# Design review: a helical minibinder for a DUF3617 domain

The binder covers a surface made of a helix rich in small, polar and aromatic side chains, the loop that follows it, and a short helix and tail at the C-terminus. This surface belongs to a DUF3617 domain-containing protein from Alphaproteobacteria. All structures and outcomes here are computational predictions, and none comes from an assay.

Target sequence: MRPALPAILATVLSTTFPAFAASPEWMAEDCASAAQSFFQEFEARTEMKYEGQRTDGTHAMNGTIYLENSSSDIQCSYDSEGTTMVDFVADGESWPDFAKGGKSPYMD

The starting binder has three helices and 64 residues: SLKEIARKLYWWLRRRGFEASEARELLREFKEEFEKAGLEEDEESAERFAERFVEEIEEMLESQ

Folding the sequences together gives this model.
């Protein structure tokens, strides 16, 4: 029996979204969703702050995710185009496999 | 662990072209369906479930 592609999935797939140029707002939403997915706290409140572009060209998006009894500091780094996450830091630990470029166990 | 598998699934979804909000909602669905199946949260069970979830998504994408 196929377990899981309910109407919610179909609704999500029916929205076509034009590609945006890089923006702090897009990166904030991207980083927030990544943090929520990383902790599997899909309703958690987040606060995100764009810190600007570093001298090496990467963009810094810092934030906090508020969990039930704690919070975690989040830092997302984006490539110079601002379209691809290149590092994800949670609880002071870098998780490059979570950022784009990591190896998926499902692509074999 | 289940969290590690879910984190890899998120990345796979993003690489398939899903936007962050779309990938987050799919991951929410994955967790809900995993819990409904009553499976243990060990890595083997989570990995097998994730593989089936990925296959369902790939079939849906190919049918478009």
């Amino acid at each position: 029996m196929r377990p899981a592609l309910p109407a919610i999935l179909a609704t999500v797939l029916s929205t076509t979204f034009p590609a945006f140029a890089a923006s702090p707002e897009w990166m904030a939403e991207d980083c927030a969703s990544a943090a929520q997915s990383f902790f599997q706290e899909f309703e958690a409140r987040t606060e995100m702050k764009y810190e600007g572009q570093r001298t090496d060209g990467t963009h810094a998006m810092n934030g906090t995710i508020y969990l039930e009894n704690s919070s975690s500091d989040i830092q997302c780094s984006y490539d110079s185009e601002g379209t691809t996450m290149v590092d994800f830091v949670a609880d002071g630990e870098s998780w490059p496999d979570f950022a784009k470029g990591g190896k998926s166990p499902y692509m074999d | 662990s289940l969290k590690e598998i879910a984190r890899k699934l998120y990345w796979w979804l993003r690489r398939r072209g899903f936007e962050a909000s779309e990938a987050r909602e799919l991951l929410r669905e994955f967790k809900e369906e995993f819990e409904k199946a009553g499976l243990e949260e060990d890595e083997e069970s989570a990995e097998r479930f994730a593989e089936r979830f990925v296959e369902e998504i790939e079939e849906m994408l190919e049918s478009q």

Each candidate is built from the best design so far and compared with it. Substitutions always refer to the binder.

## The target's tail and N-terminal helix

The first candidate makes I5T and W12M in helix 1, where I5 grazes target Y106 and W12 lies against target S104 and M107. Predicted binding is much weaker, with no reliable placement of the binder. Losing the broad tryptophan ring may leave the tail poorly supported, although the substitutions are not tested separately.

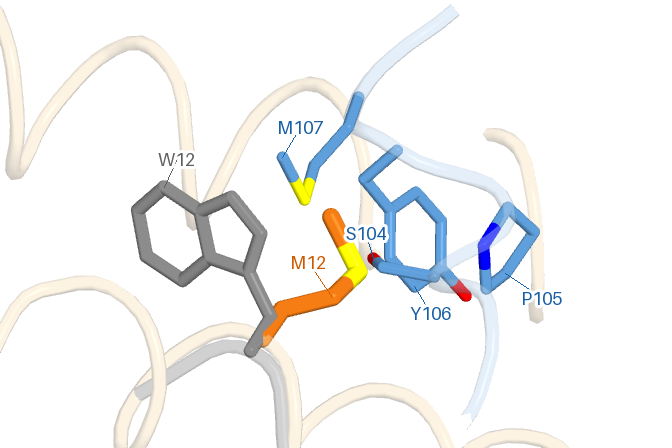
W12M near target S104, P105, Y106 and M107, with the old side chain gray, the new one orange and target residues blue. Dashes in these pictures mark polar contacts in a single prediction; some don't hold up in repeat predictions, and the text doesn't count them.

I57V shortens a helix 3 residue that has no lasting contact with the target. Computed binding stays about level, and the starting design is retained. Valine also lacks a steady partner, and new contacts from binder F18 and Q64 to target V12 and L13 bring no clear benefit.

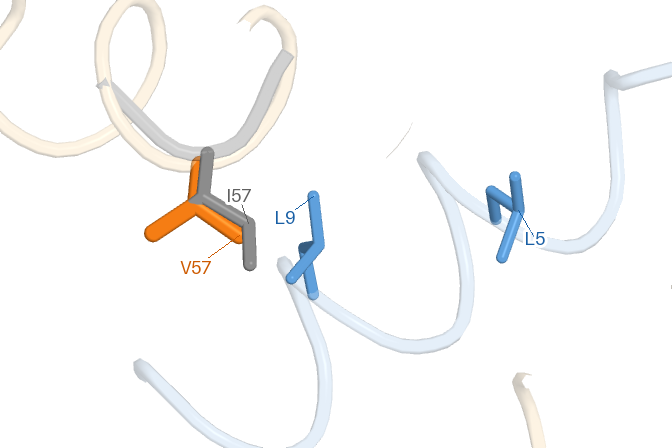
I57V with target L5 and L9.

A20N and E29Y alter helix 2, where A20 touches target D30 and binder E29 has no regular partner. The prediction hardly moves, and neither is kept. Asparagine hydrogen-bonds to D30, while tyrosine meets target A4, L5 and I8. Binder R14 loses its salt bridge to D30, which may offset these additions.

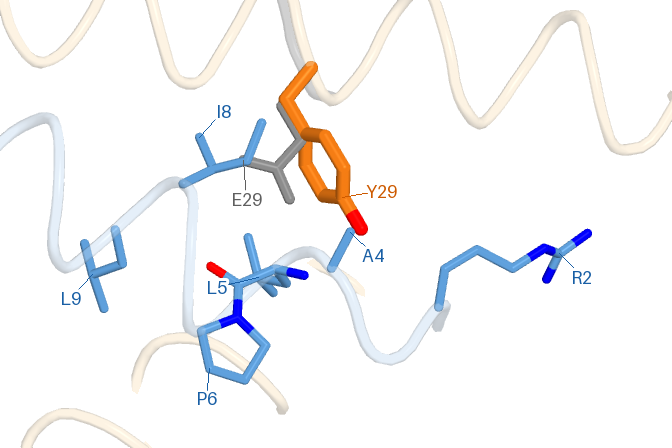
E29Y among target A4, L5, P6, I8 and L9.

R15E reverses the charge of a helix 1 residue that rests on target M107. This candidate comes out ahead in the prediction and becomes the best design so far. The glutamate makes no steady contact, so direct interactions do not explain the gain. A negative charge may be better suited to the neighborhood of target K103.

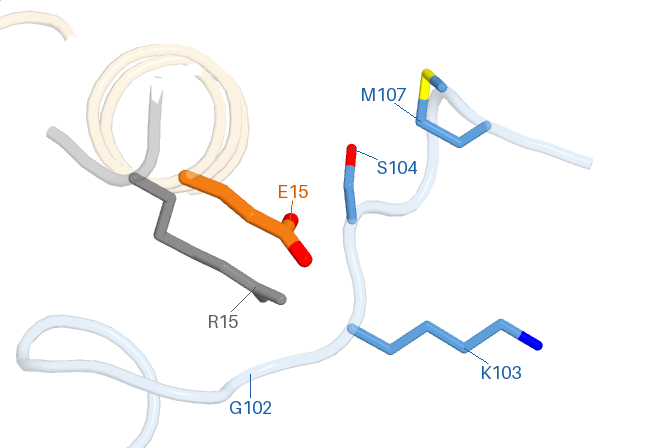
R15E near target G102, K103, S104 and M107.

## The central helix and its surroundings

The next candidate combines R14L, E15R, E19D and R24E. Binder R14 forms a salt bridge with target D30, while E15 and the loop residue E19 have no stable partners. R24, in helix 2, touches target S33, Q36 and F42, hydrogen-bonding to Q36 and the F42 backbone. Computed binding goes down sharply, and no dependable pose emerges. Removing both arginines from an acidic part of the target is a plausible cause, compounded by undoing R15E.

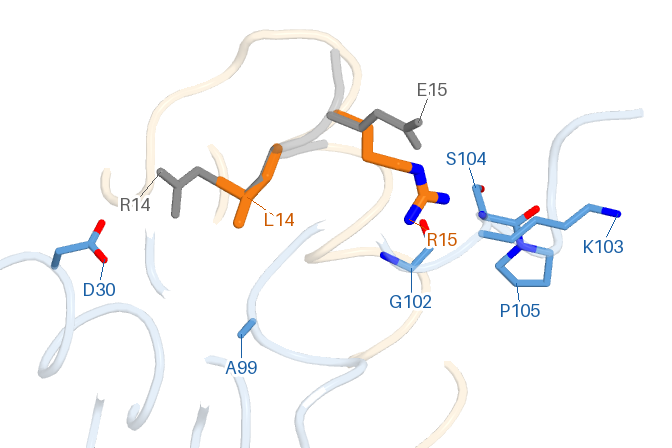
E15R and R14L near target D30, A99, G102 and K103.

W11Y shrinks a helix 1 ring that touches target G102, and R24L replaces the arginine that reaches target S33, Q36 and F42. The pair is predicted to diminish binding greatly, leaving the binder's position uncertain. Leucine cannot supply the arginine's hydrogen bonds, but the tyrosine may share responsibility.

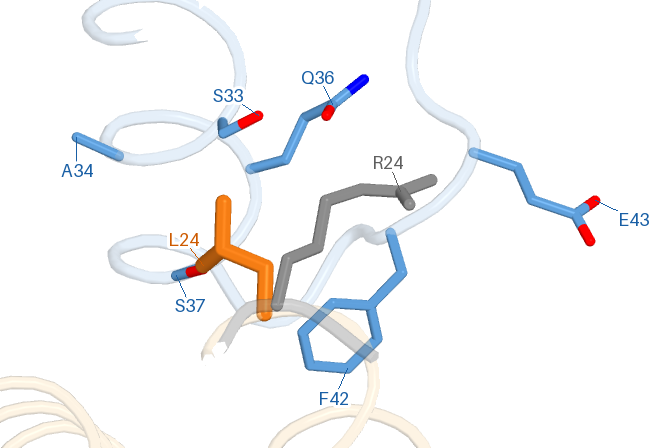
R24L beside target S33, Q36, S37 and F42.

E58R changes a helix 3 position with no persistent target contact. Predicted binding is essentially unchanged, so it is set aside. The arginine does hydrogen-bond to the backbone of target Y106, but such a bond at an exposed edge may barely repay the loss of contact with water.

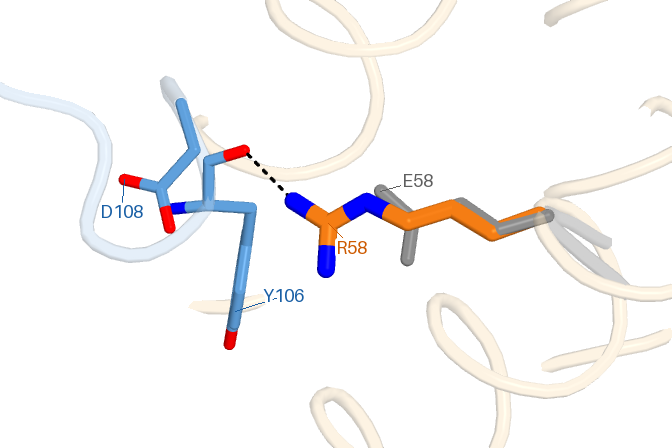
E58R near target Y106 and D108.

L9Y and Y10Q change neighbors in helix 1. L9 has no steady target partner, whereas Y10 sits against target A34, S37 and F98. The candidate falls far behind in the prediction and finds no credible pose. Glutamine probably fills the space between those residues less well than a ring, and a bulkier residue at position 9 could also disturb the binder's fold.

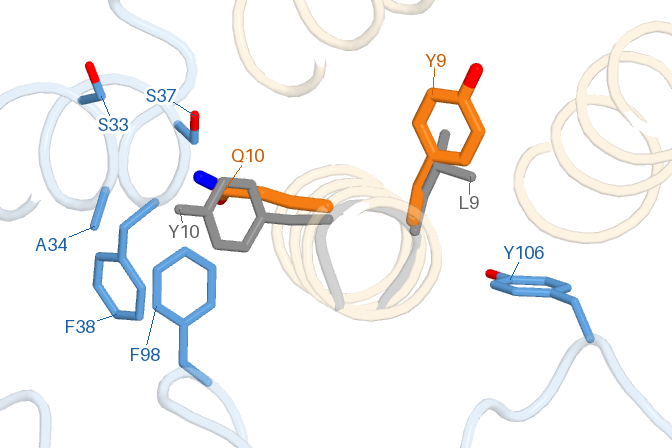
Y10Q and L9Y with target A34, S37, F98 and Y106.

A20L and S21A make the start of helix 2 more hydrophobic, where A20 meets target D30 and S21 only brushes target S33. They are expected to reduce affinity severely, and the model cannot settle on a complex. Since asparagine is tolerated at position 20, the trouble may be a greasy, branched group beside the aspartate, or the loss of the serine hydroxyl.

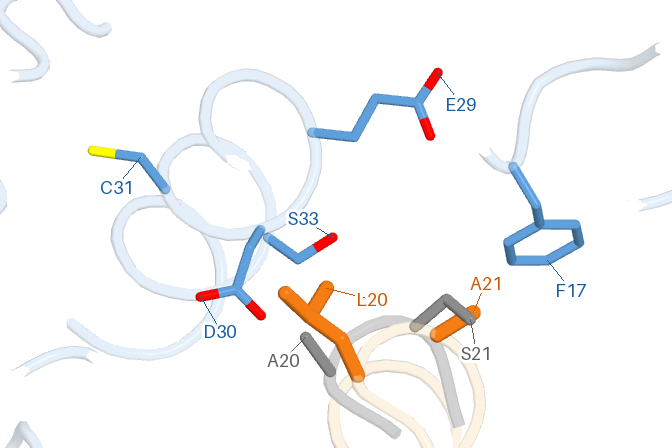
A20L and S21A near target E29, D30 and S33.

Another candidate carries R7M, E19D, R24Q and E58S. In helix 1, R7 lies against target F38 and F98 and hydrogen-bonds to the F38 backbone. R24 engages target S33, Q36 and F42, while E19 and E58 have no consistent contacts. Computed binding is about the same, and the set is not adopted. Methionine keeps both aromatic partners and adds target F88, glutamine hydrogen-bonds to S33 and Q36, and the other two remain unengaged. Neither arginine's charge appears essential when its replacement does similar work.

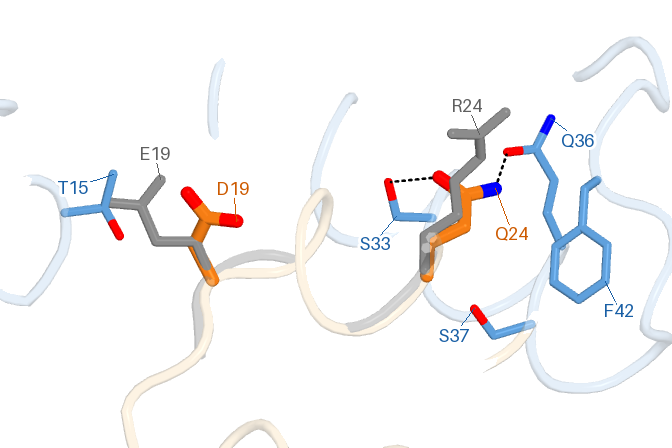
R24Q and E19D with target T15, S33, Q36 and F42.

## The Q40–F42 loop and the segment around F98

E19A, L27S, E51K and E58L come together. Binder L27 in helix 2 contacts target S37 and F42, E51 in helix 3 contacts target Y106, and the other two lack regular partners. Predicted binding drops steeply, with no trustworthy arrangement of the chains. L27S is a reasonable suspect because a small polar group would leave F42 less covered, but nothing isolates it.

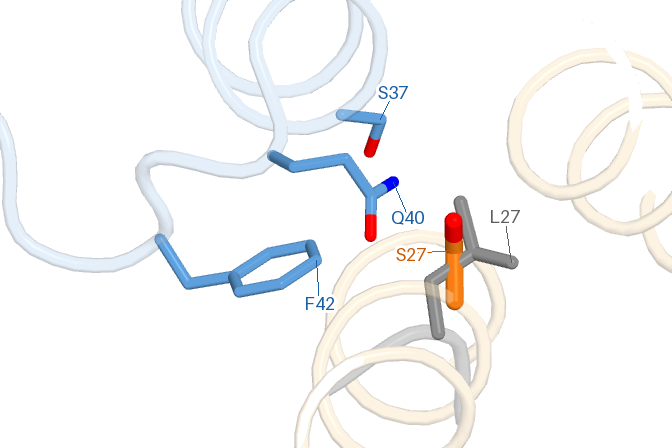
L27S facing target S37, Q40 and F42.

I5T returns, now paired with A6M in helix 1. I5 skims target Y106, and A6 touches target Q40. Computed binding goes up, and both substitutions are carried forward. Threonine still only skims Y106, while methionine reaches target F42 as well as Q40. That extra hydrophobic contact is a likely contributor. The tolerance of I5T here also points toward W12M as the first candidate's problem.

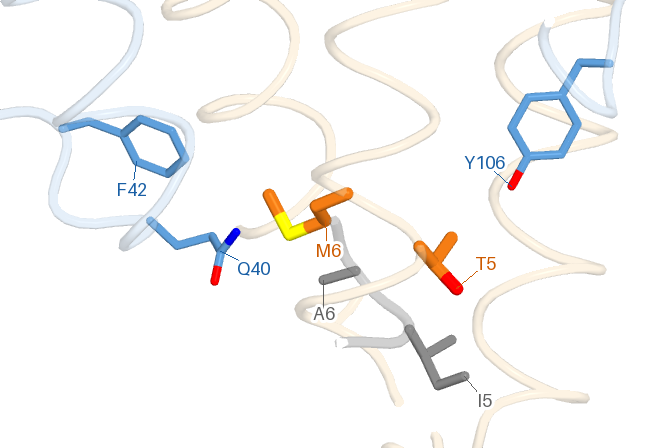
A6M and I5T with target Q40, F42 and Y106.

R14H, on its own, replaces the helix 1 arginine that pairs with target D30. Predicted binding is far weaker, and it is rejected. The binder shifts, histidine hydrogen-bonds to the backbone of target G101, and binder M6 and R7 lose their contacts with target Q40 and the F38 backbone, respectively. The A20N and E29Y candidate loses the same salt bridge without a net penalty, so arginine's reach may matter more than that particular pairing.

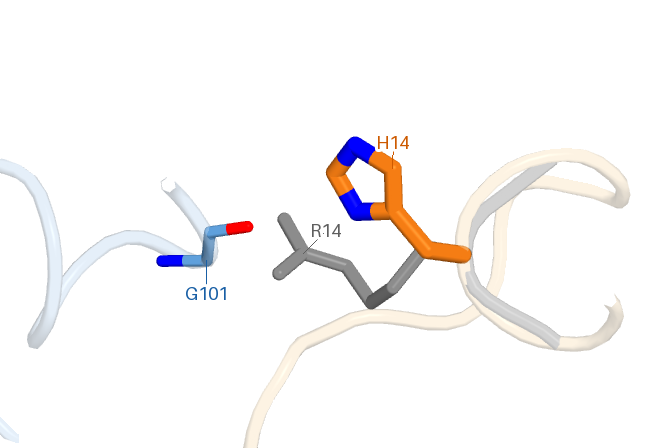
R14H beside target G101.

W11I and E33R follow. In the best design so far, W11 spans target A99 through G102 and hydrogen-bonds to the G102 backbone, while E33 in helix 2 has no steady contact. The pair is predicted to boost binding greatly, and both stay. Isoleucine touches target D97, F98, G101 and G102, and arginine reaches target L5. A compact hydrophobic group may sit better against F98, and the charge reversal may suit a target that is acidic overall, but their contributions cannot be separated. The R14 salt bridge to D30 disappears here too.

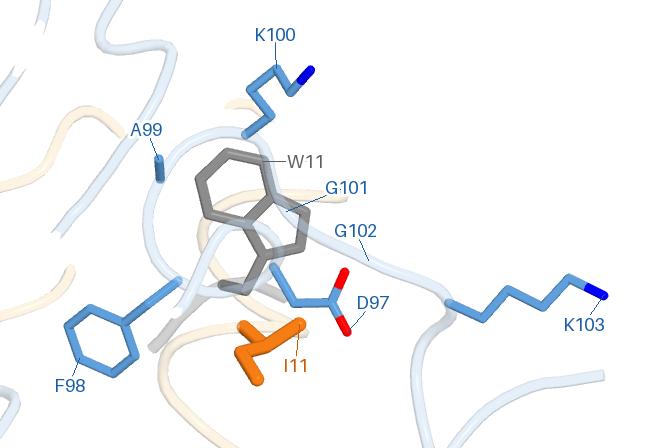
W11I against target D97, F98, G101 and G102.

## Aromatic contacts and the polar rim

R7E replaces the arginine lying on target F38 and F98, and R33Y replaces the one touching target L5. This candidate comes out far behind in the prediction, without a well-defined pose. Unlike the tolerated methionine, glutamate at position 7 would put a negative charge against aromatic rings and a backbone carbonyl. The change at position 33 may also contribute.

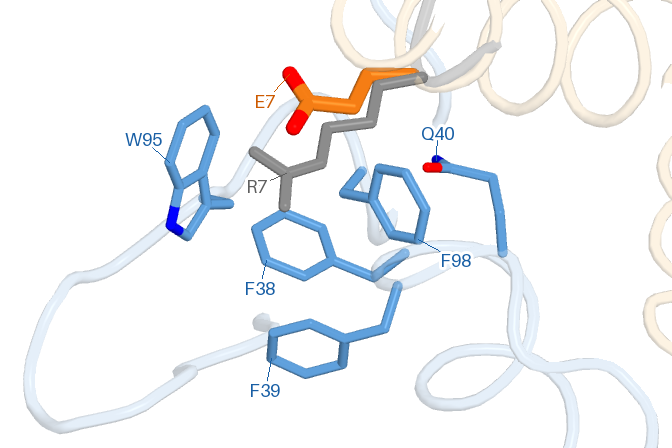
R7E near target F38, Q40, W95 and F98.

R24K alters a side chain that now forms a salt bridge with target E29, hydrogen-bonds to target S33 and Q36, and touches target F42. Expected affinity holds about steady, and arginine is retained. Lysine loses the salt bridge and the S33 hydrogen bond but keeps the Q36 bond and lies along the same surface, which appears sufficient.

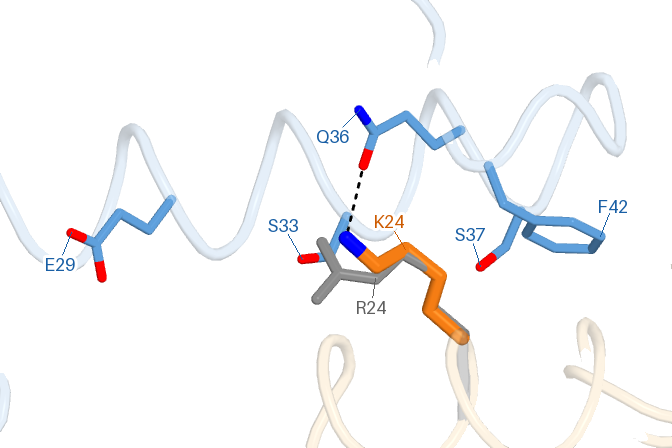
R24K with target E29, S33, Q36 and F42.

R24K is then combined with E22Q, at a helix 2 position touching target V12. Again there is no clear change in computed binding, and neither is kept. Lysine behaves as before and glutamine still meets V12, suggesting that this contact does not depend on charge.

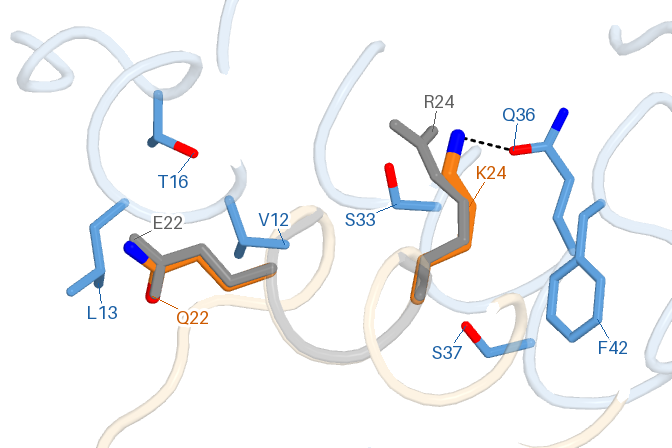
R24K and E22Q with target V12, S33, Q36 and F42.

Y10V shrinks the residue set against target A34, S37 and F98, while A50M enlarges a helix 3 residue next to target Y106. Together they are expected to reduce affinity drastically, and no convincing complex forms. Valine could leave a gap, or methionine could crowd Y106. Both replacements of Y10 accompany large predicted losses, though neither is tested alone.

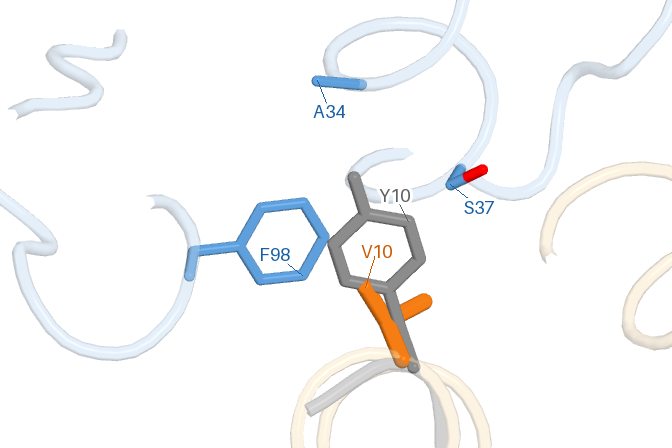
Y10V facing target A34, S37 and F98.

K8F, E32R, A37E and E51R are made together. K8 in helix 1 touches target P105 and Y106, E51 touches Y106, and binder E32 and A37 in helix 2 have no lasting contacts. Predicted binding is stronger, and all four are kept. Phenylalanine rests on P105, while R51 stays against Y106 and adds a hydrogen bond to the P105 backbone. R32 and E37 remain unengaged. An improved fit around the proline is the likeliest explanation, although no single substitution can be credited.

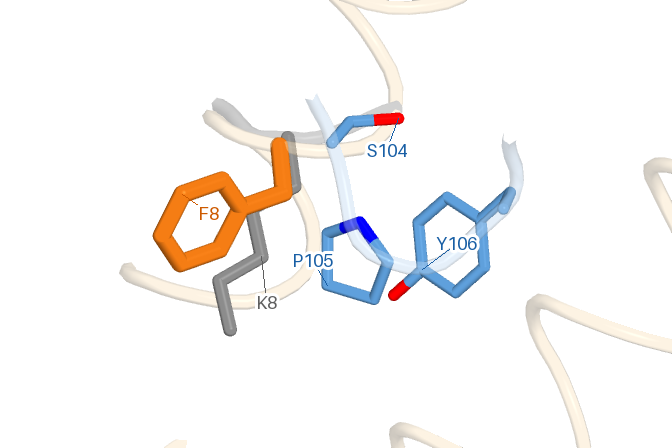
K8F beside target S104, P105 and Y106.

## What this surface asks of a binder

That candidate is the best overall, with a confidently modelled interface and far stronger predicted binding than the start. It carries I5T, A6M, K8F, W11I, R15E, E32R, E33R, A37E and E51R.

Final sequence: SLKETMRFLYIWLRERGFEASEARELLREFKRRFEKEGLEEDEESAERFARRFVEEIEEMLESQ

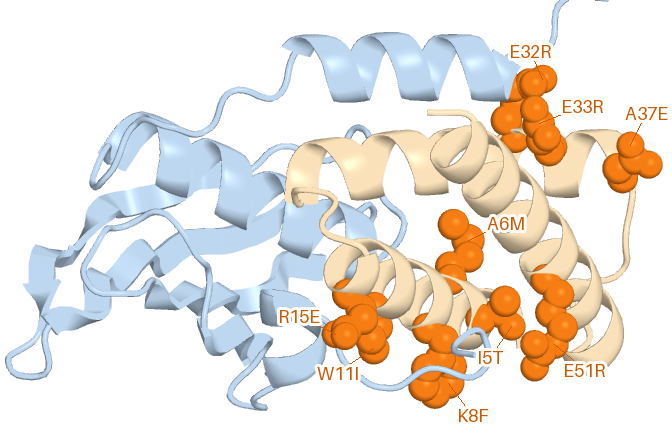
The final complex, with the target pale blue, the binder pale orange and side chains that differ from the start shown as orange spheres.

The predictions favor hydrophobic coverage of the target's aromatic residues. Binder M6 and L27 cover target F42, while Y10 and the compact I11 meet target F98. Position 7 accepts a long arginine or methionine against target F38. Along the target's tail, the favored design places F8 on P105, W12 on Y106 and M107, and R51 within reach of the P105 backbone.

The polar positions have their own preferences. The clearest evidence, from single substitutions, favors arginine over histidine at binder position 14 and glutamate over arginine at 15. Position 24 accepts arginine, lysine or glutamine, all able to donate a hydrogen bond to target Q36.

With less certainty, because these changes come in combinations, the predictions argue against shrinking binder Y10, W12 or L27, placing glutamate at 7 or 24, and putting leucine at 20 or 24. Added contacts at the periphery, such as those from Y29 or R58, come with no clear predicted gain.